A nanobody against a Pseudonocardia HEPN domain-containing protein

This site asks a binder to cover aromatic side chains and small alanines on a largely helical surface while also accommodating the charged and polar groups among them. The target is a HEPN domain-containing protein from Pseudonocardia, possibly a single domain of it.

Target sequence: MRAHEEKRDRERRETRERIEAGAKALRKLGSARQFADNYREAYMLFCVAAVFDTLAGHTERVPSVMVSDALRACQYLLEPLPGDRRREAGRPAGVRPLDQS

Starting nanobody: QVQLQESGGGLVQAGGSLRLSCAASGNISSDSIMGWYRQAPGKERELVASIVDDDNIYYADSVKGRFTISRDNAKNTVYLQMNSLKPEDTAVYYCAAYPDVGAPYRYYFPDLERYWGQGTQVTVSS

Predicted starting complex, target first:
């Protein structure tokens, strides 16, 4: 049935795109570390991003645990931490008005 | 090519405030890092603050709570609000940028050179 094939193709595309977004976030993070002169960390992050880009093109040809582990890393790269998400949803007025790292 | 133009420096008394601006022109995108370095006489240039987006901001420990970096992508401009200024903040402040920090070519070309402005003097008198 064409509808089942289209759903599977959409899910595969969405998974690939999510992992590619994680790779982009890793490159941004690596560049920020390099901007702060943390070159070793930067170069390692660039290499991990390359691993993610390669994986994104091969998700149907690798063990499913590799894909699920990459998607878990993407969750931490692309979304607020669970505590941050919960705190932001119930955040009291007057708490830190600007992002400060 | 990216060109960076700083403004907003000057002389201010301790406890005062200044707002630095850095306008970027050329091929720069929202996938860039912009930031501020400073160099005091006889010292090495040091990173003060940098920003990619609202969730990715850095401050040096010496300026946390006093300085705020922000970015207006529509104007390709980064700002440094400097409050509670101290004589130790006296330096030439340089804007710097890395364009295209999310691009796949980072794997092949990891040693990206920073673009630099010409600097703006900030002098804090006691």

All structures and binding effects here are computed, not measured. Numbering is sequential along each chain and follows no antibody scheme. Each mutant is compared with the template, the best design so far. Edited residues belong to the binder, and the partners they touch belong to the target.

The first mutant carries I33V, I57Y and P110L. Ile33 in CDR1 rests against Ser31, Ala32 and Phe35, while Ile57 in CDR2 has no stable partner. Pro110 in CDR3 touches Tyr43 and Phe46, and its backbone hydrogen-bonds to Gln34. Scoring these edits suggests better binding. Val33 keeps the same partners, and neither Tyr57 nor Leu110 settles on the target, but the pose shifts and binder Tyr108 reaches target Arg27 and Phe46. Repositioning may explain the gain, though no edit is isolated. All three enter the template.

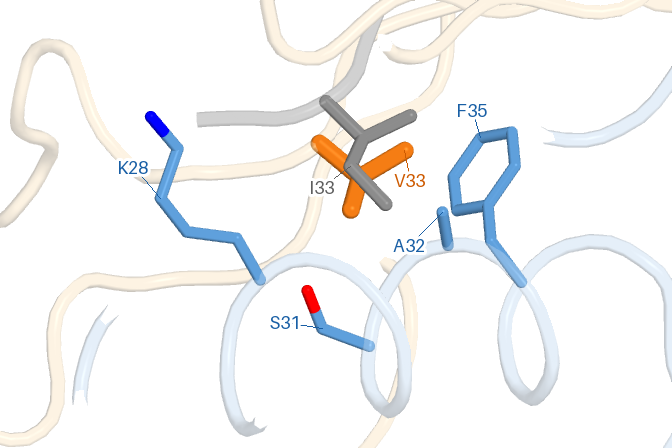
I33V beside target Lys28, Ser31, Ala32 and Phe35, with the old side chain gray, the new one orange and target residues blue. Throughout, dashed lines are the polar contacts of just the one model drawn; only those that persist from model to model count as bonds in the text.

Next come A96R, Y107E and R114L, all in CDR3. Ala96 and Arg114 lie against Phe35, and Tyr107 is currently free. Arg114 also hydrogen-bonds to the Gln34 and Phe35 backbone and forms a salt bridge with Asp37. With these edits, predicted binding weakens. Leu114 touches only Gln34. Arg96 takes over the salt bridge, but binder Tyr98 leaves target Phe35, perhaps crowded out. The template stands.

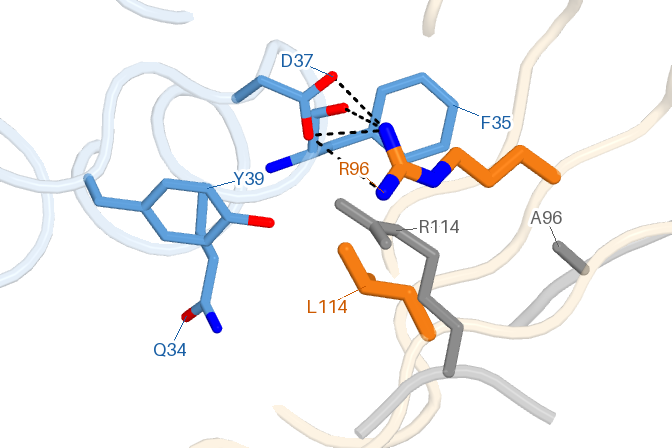
R114L and A96R near target Gln34, Phe35, Asp37 and Tyr39.

R114K alone replaces that same arginine beside Gln34, Phe35 and Asp37. Binding under R114K is predicted to improve. Lys114 loses the Gln34 bond but keeps the Phe35 contacts and the salt bridge. The contacts do not explain the gain, though a smaller cation may fit more easily. The edit is kept.

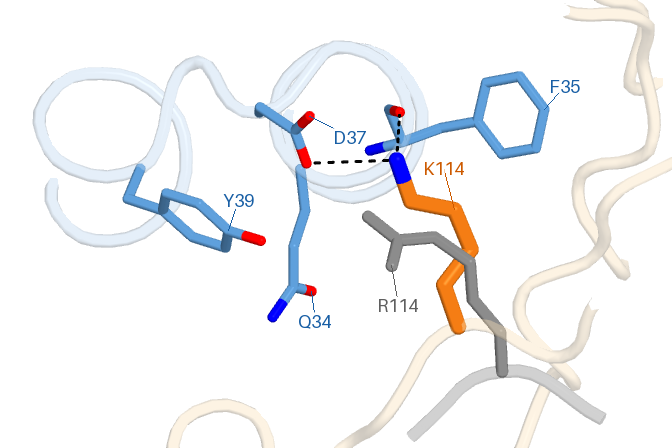
R114K near target Gln34, Phe35, Asp37 and Tyr39.

The binder now receives V52I, A97L and Y98L. Val52 in CDR2 has no lasting contact, Ala97 grazes Phe35, and Tyr98 covers Gln34 and Phe35. The computed outcome is an improvement. Ile52 reaches Lys28, Leu97 remains peripheral, and Leu98 touches Ser31 as well as Gln34 and Phe35. Binder Tyr105 also meets target Ala50, and binder Arg106 bonds to target Gln34. Branched aliphatic side chains may suit this helix face, but the credit is shared. All three carry forward.

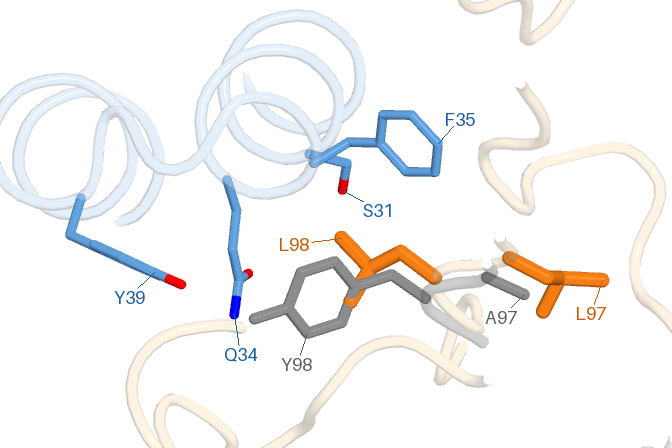
Y98L and A97L with target Ser31, Gln34, Phe35 and Tyr39.

Y59N replaces a CDR2 tyrosine with no stable partner. Scoring Y59N suggests essentially unchanged binding. Asn59 is also unengaged, so the ring probably contributes little. The template stays.

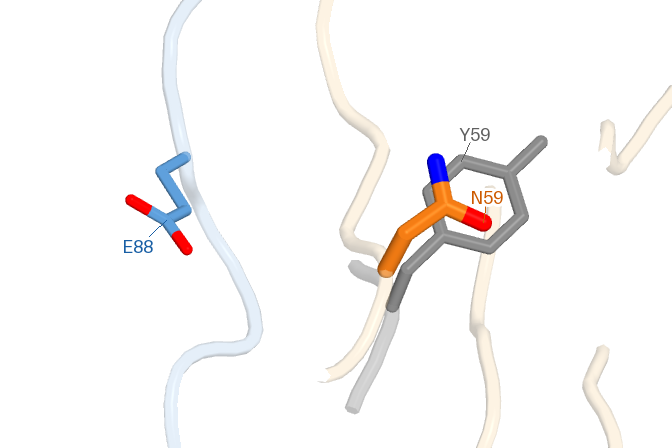
Y59N with target Glu88.

G35L alters a CDR1 glycine that lightly brushes target Phe35. With G35L, predicted binding weakens sharply. No reliable pose emerges. Leucine plausibly fills space that the target's ring needs, and the edit is dropped.

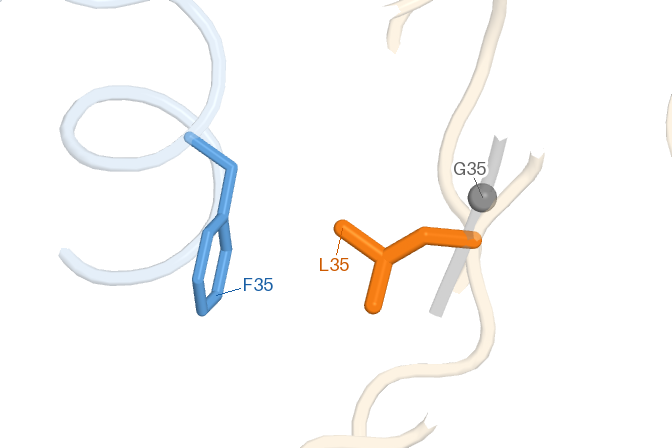
G35L with target Phe35.

The next mutant combines S50G, D53E and P104G. Ser50 lies against Phe35, binder Asp53 pairs with Lys28, and Pro104 touches the target's own Asp53. Modelled binding under these edits is impaired. Glu53 keeps the salt bridge, but Gly50 only skims the target and Gly104 disengages. Lost packing and a more flexible backbone are possible causes. None is kept.

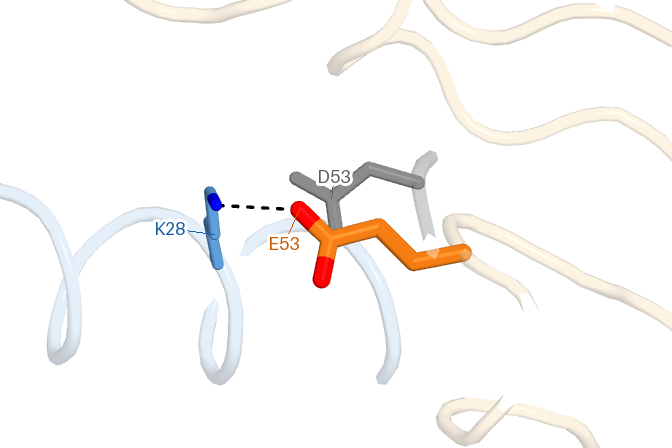
D53E with target Lys28.

The binder next takes Y57W, L112H and K114Y. Tyr57 skims the target loop from Arg86 to Ala89, the Leu112 backbone bonds to Gln34, and Lys114 holds Phe35 and Asp37. The predicted outcome is a steep decline. Trp57 reaches Arg91, His112 disengages, and Tyr114 hydrogen-bonds to Asp37 and the nearby backbone. Losing the charge pair or the bond from position 112 may outweigh the new contacts. The template stands.

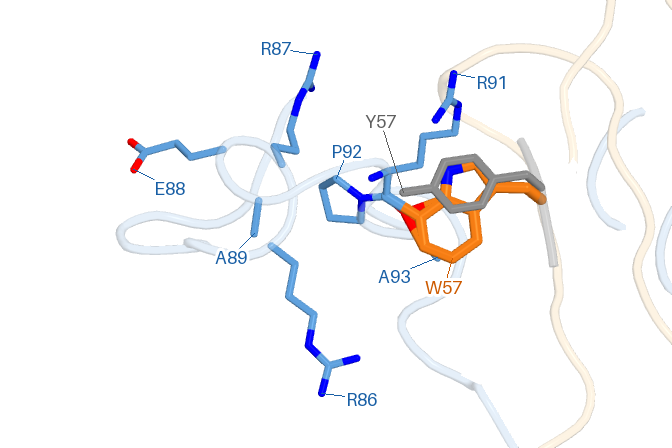
Y57W with target Arg86 to Ala89 and Arg91 to Ala93.

D53E returns with A103P and L110Y. Binder Asp53 pairs with Lys28, Ala103 grazes Arg27, and Leu110, in this template, sits against Tyr43 and Phe46. Scoring the set suggests poorer binding. Glu53 keeps its partner, Pro103 has none, and Tyr110 retains only Tyr43. Binder Asp31 also loses target Lys28. A bulkier ring or a stiffer loop may unseat CDR3. The set is discarded.

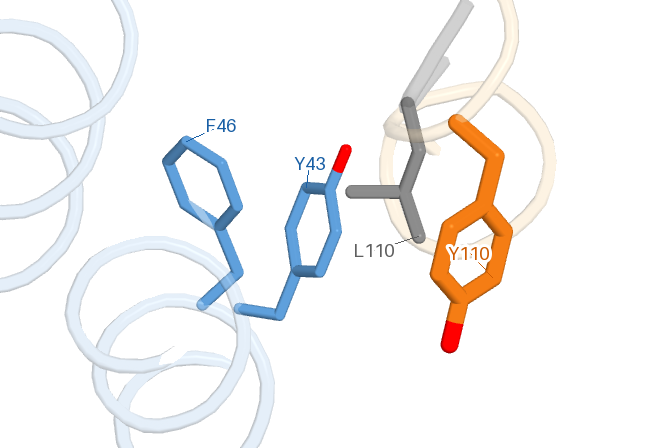
L110Y with target Tyr43 and Phe46.

Another mutant joins D53A, L98N and Y105E. Binder Asp53 pairs with Lys28, binder Leu98 spans Ser31, Gln34 and Phe35, and Tyr105 touches Ala50 and bonds to Thr54. With these edits, computed binding weakens greatly. Ala53 and Glu105 disengage, Asn98 keeps only Phe35, and binder Arg106 loses target Gln34 and Phe46. Removing a charge pair and nonpolar cover together probably accounts for this. The template stays.

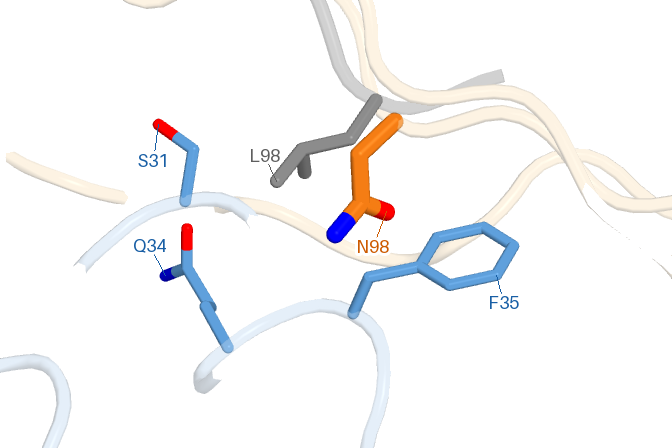
L98N with target Ser31, Gln34 and Phe35.

G35V revisits the glycine bordering target Phe35. Binding under G35V is predicted to be severely impaired. There is no dependable pose to inspect, but even a compact branched side chain appears too large. Glycine remains.

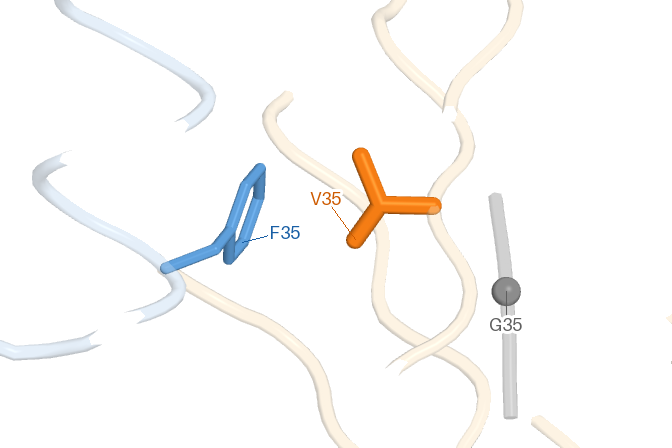
G35V with target Phe35.

The binder then receives S50Q, P104F and Y107F. Ser50 touches Phe35, Pro104 meets target Asp53, and Tyr107 now covers Cys47 and Ala50. The computed outcome is no appreciable change. Gln50 keeps Phe35 and bonds to the Ala32 backbone, while neither new phenylalanine engages. Binder Tyr105 gains target Arg27, Phe46 and Ala49, so gains may offset losses. The template is retained.

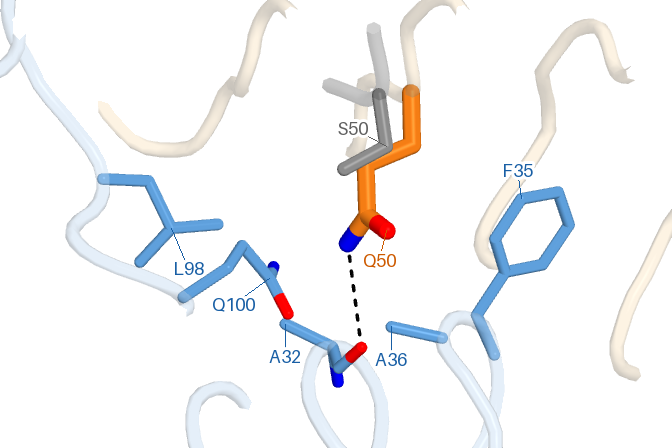
S50Q with target Ala32, Phe35, Ala36, Leu98 and Gln100.

G35F puts a ring on the glycine next to target Phe35. Scoring G35F suggests far poorer binding. Again no trustworthy pose forms, consistent with crowding, and the edit is dropped.

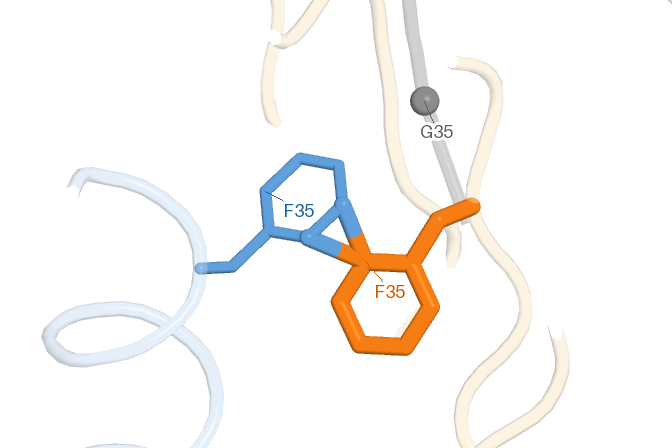
Binder edit G35F with the target's Phe35.

L110I moves the branch point of the leucine lying against Tyr43 and Phe46. With L110I, predicted binding holds about steady. Ile110 only grazes Tyr43, which suggests that this packing is not essential. Leucine stays.

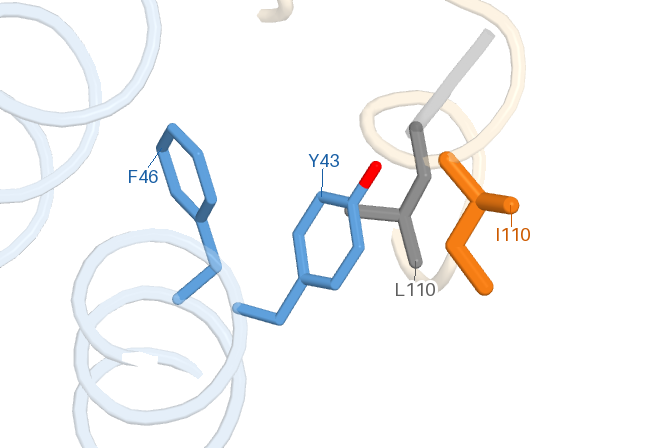
L110I with target Tyr43 and Phe46.

L98Q, Y105R and L110E follow. Binder Leu98 covers Ser31, Gln34 and Phe35, Tyr105 meets Ala50 and Thr54, and Leu110 meets Tyr43 and Phe46. Modelled binding under these edits is impaired. Gln98 loses Ser31, Arg105 disengages, and Glu110 loses Phe46. Polar replacements probably cover these patches less well. None is kept.

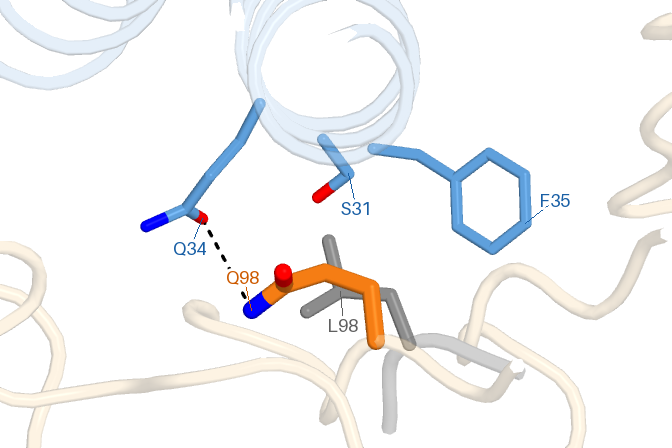
L98Q with target Ser31, Gln34 and Phe35.

The binder now takes D31N, A103L and Y105R. Asp31 in CDR1 forms salt bridges with Lys24 and Lys28, Ala103 brushes Arg27, and Tyr105 meets Ala50 and Thr54. The predicted outcome is little change. Asn31 only skims Lys28 and the other two have no stable partner, but binder Phe109 gains target Gln34, Tyr43 and Phe46, perhaps compensating. Tolerance of Y105R here hints that the previous decline owes more to position 98 or 110. The template stands.

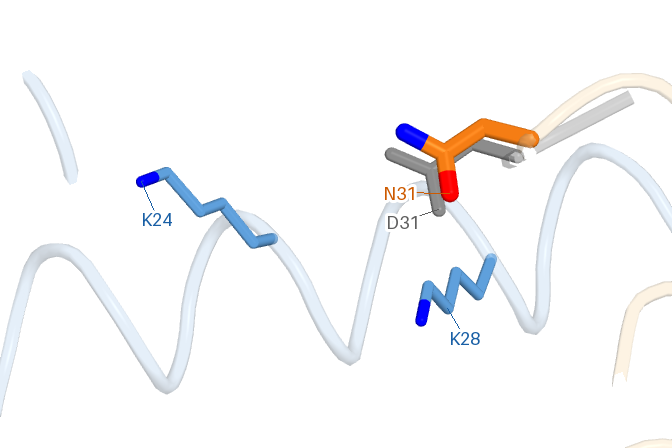
D31N with target Lys24 and Lys28.

The best design overall carries I33V, V52I, I57Y, A97L, Y98L, P110L and R114K. It is predicted to bind far better than the start, and its interface is modelled with confidence.

Final sequence: QVQLQESGGGLVQAGGSLRLSCAASGNISSDSVMGWYRQAPGKERELVASIIDDDNYYYADSVKGRFTISRDNAKNTVYLQMNSLKPEDTAVYYCALLPDVGAPYRYYFLDLEKYWGQGTQVTVSS

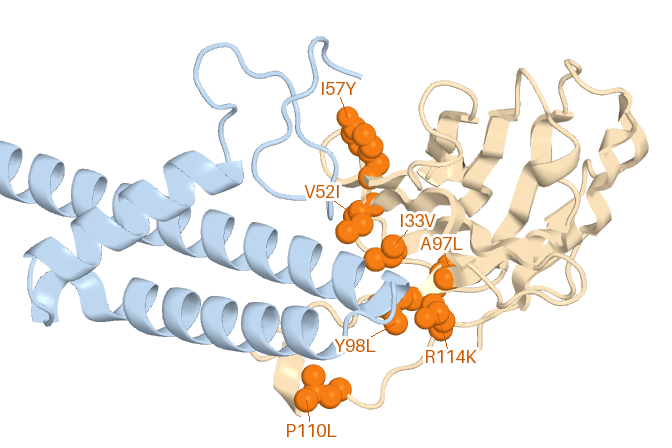
The final complex, with the target pale blue, the binder pale orange and side chains that differ from the start as orange spheres.

Above all, the predictions favor a pocket around target Phe35, lined by binder Val33, Tyr37, Leu47, Ser50, Ala96 and Leu98, with binder Gly35 leaving room for the ring. They favor a cation at position 114 facing target Asp37, with lysine preferred to arginine. Binder Ile52 and Asp53 offer target Lys28 nonpolar packing and an opposite charge, while binder Arg106 and the Leu112 backbone hydrogen-bond to target Gln34. Binder Tyr105, Tyr107 and Leu110 cover the target helix from Tyr43 to Thr54, though each tolerates some substitution, as do binder positions 31 and 59.

The clearest thing to avoid is bulk at binder position 35. With less certainty, because those edits come in groups, the predictions also disfavor asparagine or glutamine at 98, a neutral residue at 114, and glycines at 50 and 104.